# Side-chain swaps at a nanobody interface with a Bacillota protein

## The starting interface

The starting design was a nanobody (VHH) modelled against the strands and adjoining loops of a large polyvalent protein associated domain-containing protein from Bacillota. The target sequence may represent one domain of that protein.

Target sequence: MKSTIVQSNSFEANRFKTISDFKDCMRWHGEVEFEWNGKNYSITHPDKISISEANKQETEKLCSTADEALEYKVGDDRLRDVITQVTVWSRTI

Starting nanobody: QVQLVESGGGSVQAGGSLRLSCAASGSIDDNFYYGWYRQAPGKQRELVAAINGNGDTLYADFVKGRFTISRDNAKNTVYLQMNSLKPEDTAVYYCKAFRLDYLLGRFSDEYWGQGTQVTVSS

A model of the two together, with the target as the first chain:
Amino acid sequence: MKSTIVQSNSFEANRFKTISDFKDCMRWHGEVEFEWNGKNYSITHPDKISISEANKQETEKLCSTADEALEYKVGDDRLRDVITQVTVWSRTI
Amino acid sequence: QVQLVESGGGSVQAGGSLRLSCAASGSIDDNFYYGWYRQAPGKQRELVAAINGNGDTLYADFVKGRFTISRDNAKNTVYLQMNSLKPEDTAVYYCKAFRLDYLLGRFSDEYWGQGTQVTVSS
Repeated sequence: MKSTIVQSNSFEANRFKTISDFKDCMRWHGEVEFEWNGKNYSITHPDKISISEANKQETEKLCSTADEALEYKVGDDRLRDVITQVTVWSRTI
Repeated sequence: QVQLVESGGGSVQAGGSLRLSCAASGSIDDNFYYGWYRQAPGKQRELVAAINGNGDTLYADFVKGRFTISRDNAKNTVYLQMNSLKPEDTAVYYCKAFRLDYLLGRFSDEYWGQGTQVTVSS
């Protein structure tokens, strides 16, 4: 499975098909712009994994591992439970 | 500085069709991404269909081939053709638009329309 291959111009290529695909993306410091239920979210990699609602720095959580990031709440849902269903608008890796 | 105006909503019998339009004006270019969303009373807003700057499309599973999203860049307008409508499709439908800045890898501000009501009676 080539979970680390990304085409930023295609929804299917960008979609995380498994949790392992997401963890591979985090391992390689992939930046991700995604949405769930109408809200946009950003993942970046300053020193740790940074996840937040787009343009809302106060919602930022700094995570040491992908497993921690997967516990982030996107609305009422835990990211782990919906990561293979979110709409990925763009990712670098 | 972007305005979105939805139109085309209304009442229709089950099995019928409606075509929603989302006309965008202001500082708009072909790199804008669009989504159609719906919200029924007491439910969360949910994605119906999305279209990216390259014209690639995505549909929610409940659409099951009944709806088609498209865009006309010359008119800065996005459409949702809704066929085989069911009472479960009754909701306010919203258009969202935003731009991704490739240099910053960041979303612009999100722009939303005011919504258009779709009512499907059995």

Every structure and every statement about binding here came from computation, and none from experiment. Residues are numbered sequentially along each chain, not by an antibody scheme.

The binder's CDR2 residues Ala50, Asn52, Asp56 and Leu58 gathered around target Phe11, while its Tyr33, Ala50, Phe98, Leu100 and Phe107 lay against target Trp89. CDR3 also reached target Glu33, Glu35, Asn40 and Asn55. Framework residues Tyr37, Gln44 and Trp112 met the target stretch from Glu35 to Gly38. Each trial applied one or two swaps to the best design so far, called the baseline, and was judged against it.

## CDR2 and the flanks of CDR3

Trial 1 combined D56V in CDR2 with F107Y in CDR3 and was predicted to impair binding severely. Binder Asp56 had hydrogen-bonded to the backbone of target Phe11, and Phe107 had rested against target Glu33, Asn40, Ala54 and Trp89. Valine has no polar side chain and tyrosine adds a hydroxyl that needs room, but the variant could not be placed reliably and neither swap could be singled out. Both were dropped.

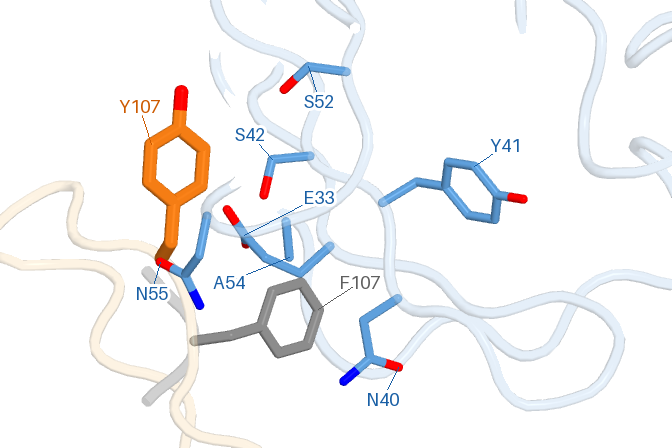
F107Y laid onto the earlier design's pose, with the old side chain gray, the new one orange, and target residues including Glu33, Asn40, Ala54 and Asn55 blue. The close-ups each come from a single predicted structure, whose polar contacts are dashed; the description keeps to bonds found in a majority of the models.

In trial 2, the CDR3 swap F98L was expected to reduce affinity sharply. Binder Phe98 had leaned on target Trp89, and with leucine no dependable pose emerged. A smaller, branched side chain probably could not replace the flat ring against the indole, so phenylalanine stayed.

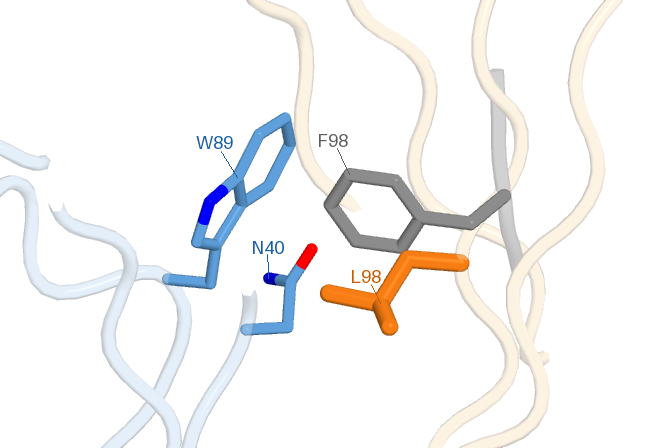
F98L with target Asn40 and Trp89.

Trial 3, T57M in CDR2, left predicted binding essentially unchanged. Threonine and methionine both only grazed target Phe11, suggesting that the longer side chain found little more to cover. Binder Asn52 gained a hydrogen bond to target Ser10 without evident benefit, and the swap was not kept.

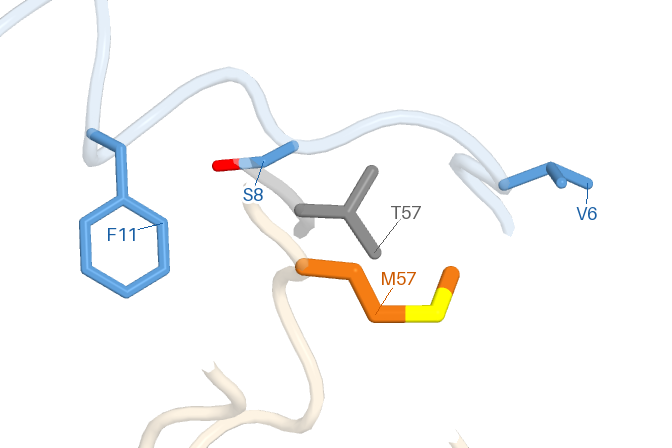
T57M with target Val6, Ser8 and Phe11.

Trial 4 paired N54E in CDR2 with F107M in CDR3 and was predicted to improve binding. Binder Asn54 had brushed target Asn9, whereas glutamate made no lasting contact. Met107 gave up the ring's packing on target Ala54 and Trp89 but retained Glu33, Asn40 and the backbone hydrogen bond to Asn55. Binder Asn52 and Asp56 also gained hydrogen bonds to target Ser10. Flexible methionine may have let the loops settle better, although neither swap was tested alone. Both entered the baseline.

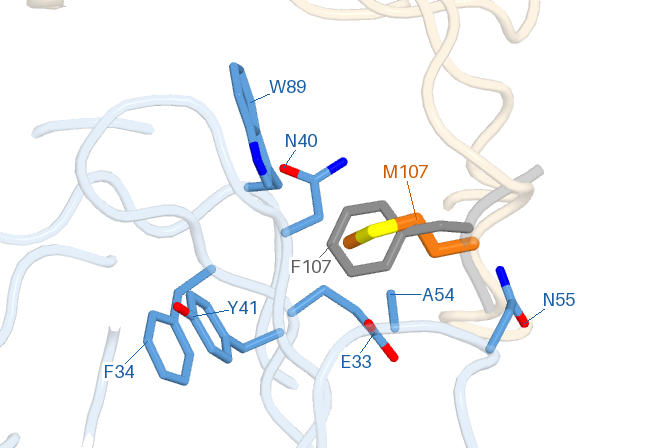
F107M among target Glu33, Asn40, Ala54, Asn55 and Trp89.

## The middle of CDR3 and the CDR2 face

Y102E, in CDR3, was expected to enhance affinity in trial 5 and was carried forward. Binder Tyr102 had made only glancing contact with target Ser90, and glutamate had no consistent partner in this model. The contacts therefore did not explain the gain, though a charged side chain may suit a largely unburied position better than an aromatic one.

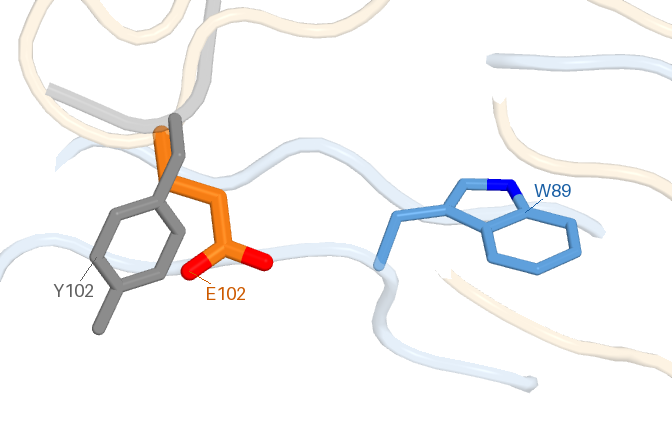
Y102E with target Trp89.

Trial 6 introduced N52L in CDR2 and D109Y in CDR3, which together were predicted to impair binding greatly. Binder Asn52 had hydrogen-bonded to target Ser10 while touching Phe11, and binder Asp109 had hydrogen-bonded to target Asn55. The variant had no credible pose and was discarded. Either replacement of a small polar group with a more hydrophobic one could have been responsible.

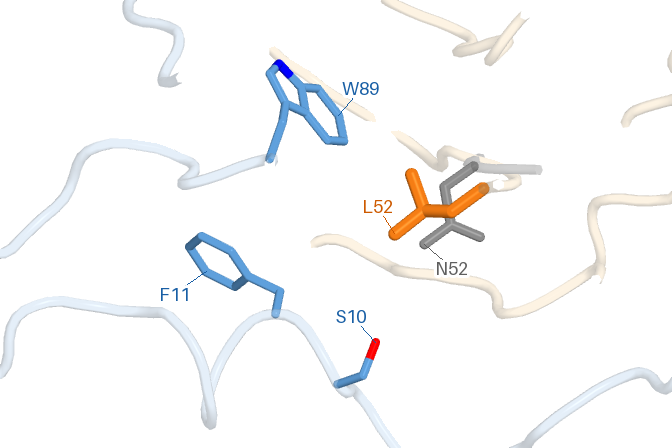
N52L with target Ser10, Phe11 and Trp89.

In trial 7, L103D in CDR3 made no appreciable difference to expected affinity. Neither leucine nor aspartate held a contact with the target, which plausibly explained why so large a chemical change was tolerated. The baseline kept Leu103.

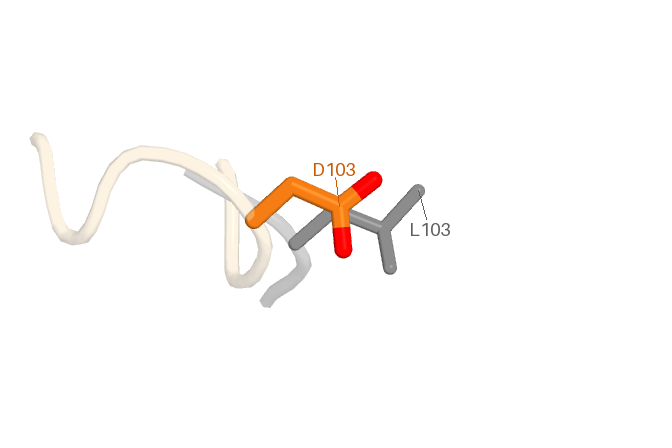
L103D, with no target residue near enough to be drawn.

Trial 8 made the CDR2 swap L58R and was predicted to improve binding. Arginine preserved leucine's packing against target Phe11 and Thr87, and added hydrogen bonds to Thr87 and the backbone of Gln85. Its aliphatic stem apparently did leucine's job while its guanidinium reached new partners, outweighing the like charge of nearby target Arg15. Binder Tyr33 and Asn52 gained hydrogen bonds to target Asn9, as Asn52 and Asp56 lost theirs to Ser10. Arg58 joined the baseline.

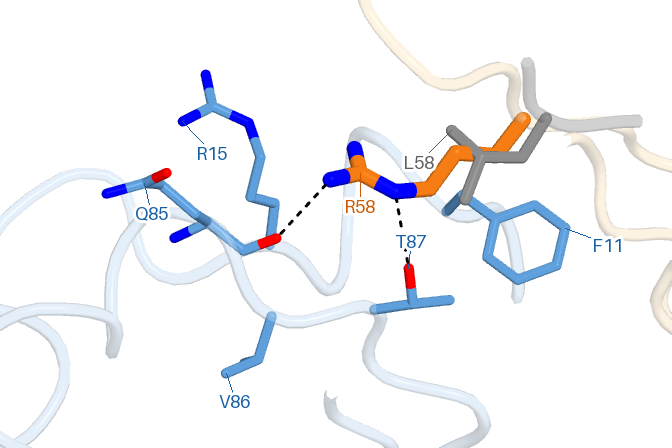
L58R with target Phe11, Arg15, Gln85, Val86 and Thr87.

The adjacent CDR3 swaps L103D and L104T, in trial 9, were expected to reduce affinity. Neither leucine had engaged the target steadily. Asp103 now skimmed target Lys2 and Ser3, and Thr104 skimmed Glu31. Binder Arg106 gained a salt bridge to target Glu33, but binder Phe98 and Leu100 lost their packing on Asn40 and Glu33, respectively. The loop seemed to have rearranged at a net cost, and the pair was rejected.

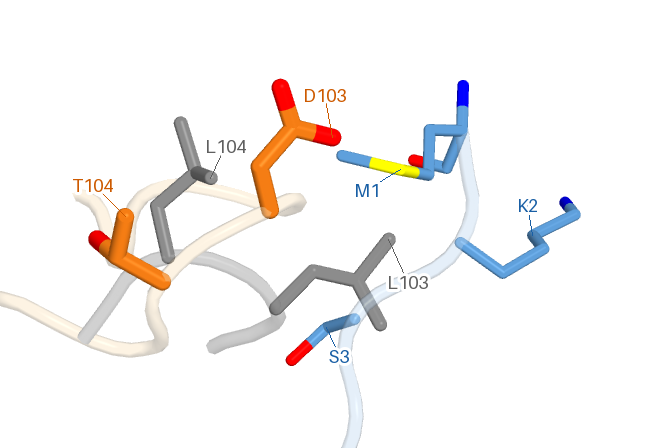
L103D and L104T with target Met1, Lys2 and Ser3.

Trial 10 tested L104T alone, and it was predicted to impair binding severely. Position 104 had no stable target contact before or after, yet the same Phe98 and Leu100 packing disappeared. So did a hydrogen bond that binder Glu102 made to target Asn9 in this baseline. Leu104 was retained, and may have supported a loop shape that polar, beta-branched threonine could not. Why the loss was milder alongside L103D remained unclear.

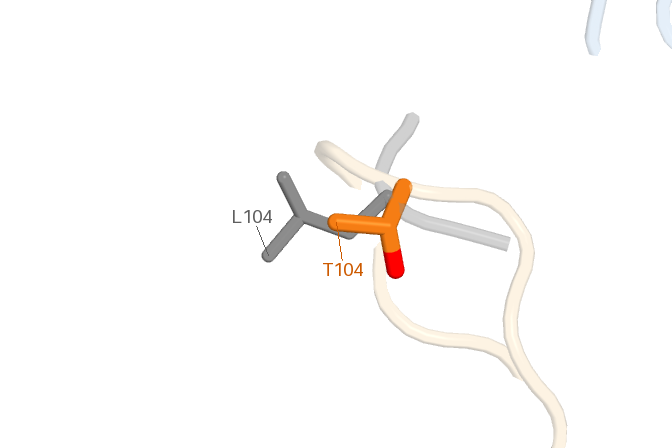
L104T, with no target residue within drawing distance.

For trial 11, L103D was combined with S108I, also in CDR3, and the pair was expected to reduce affinity greatly. Position 103 remained out of contact, while position 108 lost its backbone hydrogen bond to target Asn55. Binder Phe98 and Leu100 again parted from target Asn40 and Glu33. Given the neutral result of trial 7, isoleucine was the likelier cause, perhaps because its bulk displaced the backbone. Neither swap was kept.

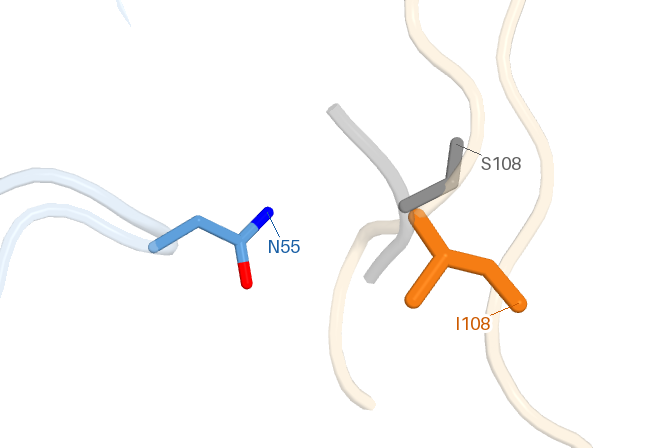
S108I with target Asn55.

## The loops around target Phe11, Trp89 and Asn40

Trial 12, N52D in CDR2, was predicted to impair binding strongly. Aspartate still touched target Phe11 but hydrogen-bonded to Ser10 instead of the Asn9 backbone. Binder Tyr33 lost its bond to Asn9, and binder Asp56 lost its bond to the Phe11 backbone. Aspartate has asparagine's shape but lacks its amide donor, and its charge may have repelled Asp56. Asparagine stayed.

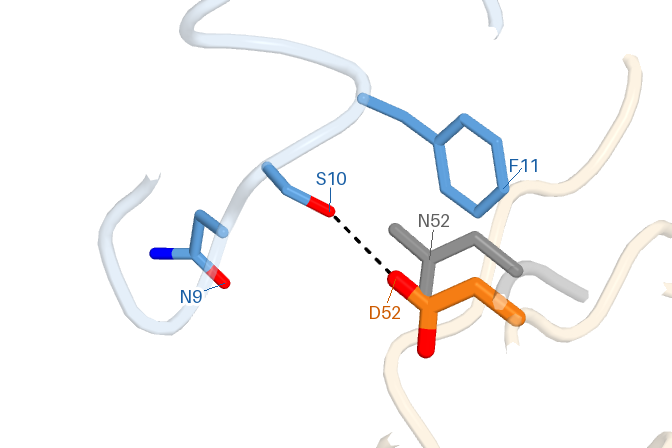
N52D with target Asn9, Ser10 and Phe11.

In trial 13, Y33F in CDR1 and N52R in CDR2 were together expected to reduce affinity steeply. Phenylalanine lacked the hydroxyl that presumably linked binder Tyr33 to target Asn9, and arginine put a long, charged chain where Asn52 had fitted beside target Phe11. No reliable pose was found, the two effects could not be separated, and the baseline stood.

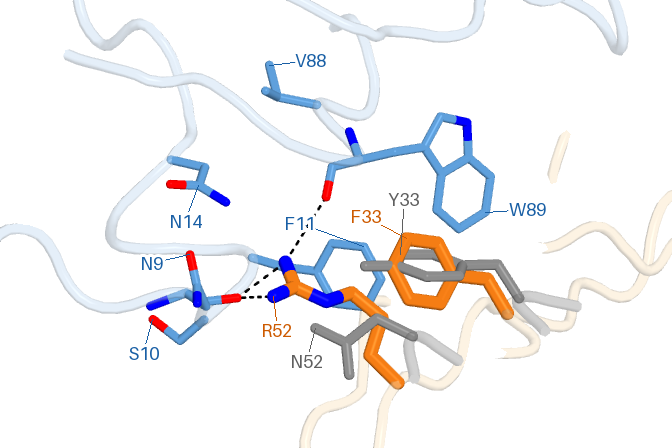
N52R and Y33F with target residues including Asn9, Ser10, Phe11 and Trp89.

Trial 14 applied L103D alone to the baseline containing Arg58, and predicted binding was about the same. Neither side chain engaged the target, and the swap was not adopted. This supported the inference that the accompanying swaps had driven the losses in trials 9 and 11.

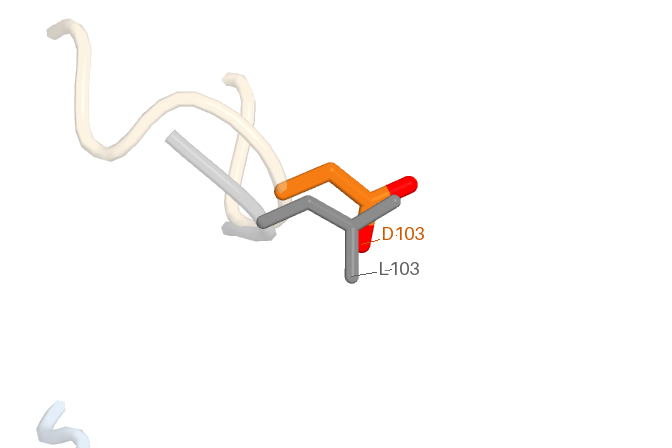
L103D, with no target residue close enough to appear.

The CDR2 swap A50P, in trial 15, was predicted to impair binding severely. Binder Ala50 had touched target Phe11 and Trp89. Proline kept both and added Thr87, but binder Arg58 stopped packing on that threonine. The proline ring may have crowded this junction or strained the local backbone, and alanine was retained.

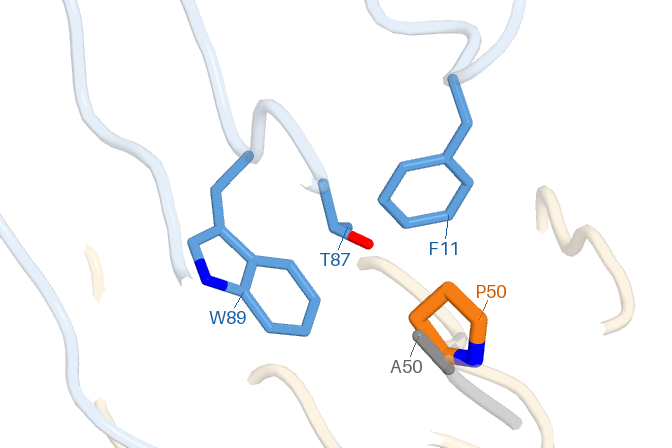
A50P with target Phe11, Thr87 and Trp89.

Trial 16 placed L100N in CDR3 and was expected to reduce affinity sharply. Binder Leu100 had lain against target Glu33 and Trp89, and the asparagine variant could not be positioned with confidence. A polar amide was probably a poor substitute for hydrocarbon beside the indole. The swap was discarded.

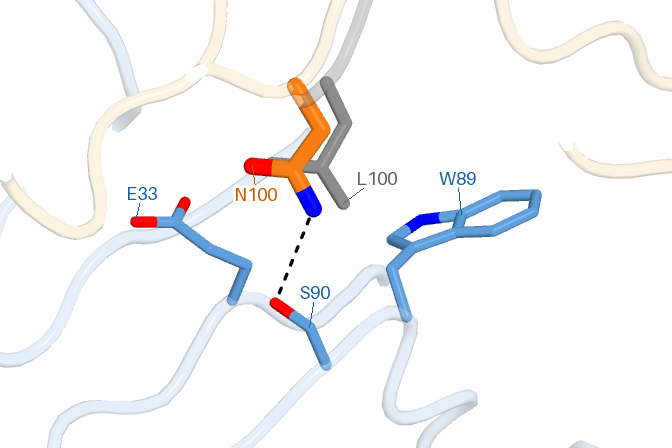
L100N with target Glu33, Trp89 and Ser90.

In trial 17, D56R in CDR2 was predicted to impair binding greatly. Binder Asp56 had nestled against target Ser10 and Phe11 and hydrogen-bonded to the Phe11 backbone, whereas arginine yielded no trustworthy pose. A short hydrogen-bond acceptor appeared to be needed, a role that neither arginine nor the valine of trial 1 could fill. Aspartate remained.

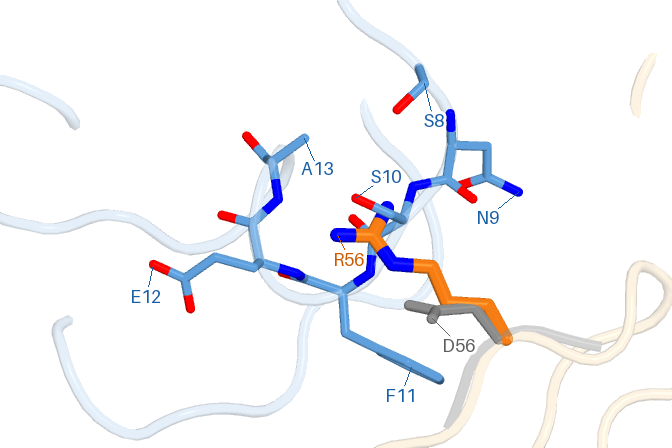
D56R laid onto the earlier design's pose, with target residues Ser8 through Ala13.

Trial 18, E110Y near the end of CDR3, was expected to reduce affinity by a wide margin. Tyrosine still touched target Asn40 but lost glutamate's hydrogen bond to its backbone. The pose shifted, and binder Arg58 and Glu102 lost their bonds to target Gln85 and Asn9. Glu110, which was kept, probably helped to set the orientation of the whole nanobody.

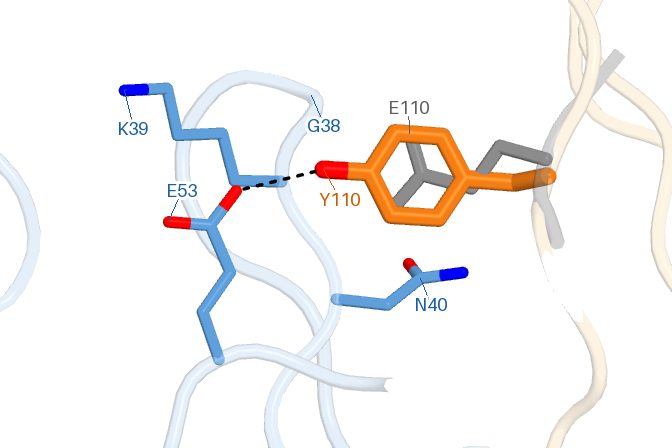
E110Y with target Gly38, Lys39, Asn40 and Glu53.

## The whole interface

The best design was that of trial 8, carrying N54E, L58R, Y102E and F107M. Together these swaps were predicted to improve binding greatly over the start, and the interface was modelled with confidence.

Final nanobody: QVQLVESGGGSVQAGGSLRLSCAASGSIDDNFYYGWYRQAPGKQRELVAAINGEGDTRYADFVKGRFTISRDNAKNTVYLQMNSLKPEDTAVYYCKAFRLDELLGRMSDEYWGQGTQVTVSS

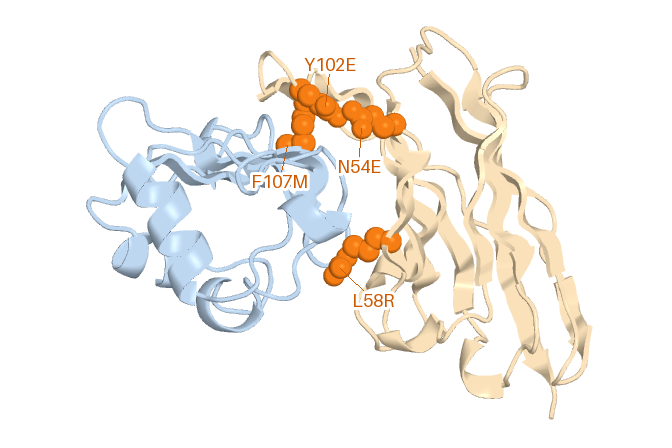
The final complex, with the target pale blue, the binder pale orange, and side chains that differ from the start as orange spheres.

The predictions favored nonpolar cover for target Trp89, with an aromatic ring at binder position 98, leucine at 100 and a small alanine at 50, which also met Phe11. Along target Asn9 to Phe11, they favored short polar side chains, namely a neutral amide at binder position 52 and aspartate at 56. Arginine at 58 combined packing with hydrogen bonds to target Gln85 and Thr87. Near target Asn40 and Asn55, the preferred binder residues were glutamate at 110 and, by inference, serine at 108. Methionine at 107 was favored only as tested, together with Glu54.

At the binder's periphery, glutamate was preferred to tyrosine at 102, while the single swaps at 57 and 103 made little difference. The predictions disfavored aspartate at 52, charge reversal at 56, proline at 50, leucine in place of the ring at 98, a polar amide at 100, and bulkier side chains at 108 or 110. They also favored keeping Leu104, which appeared to shape CDR3 without steadily touching the target.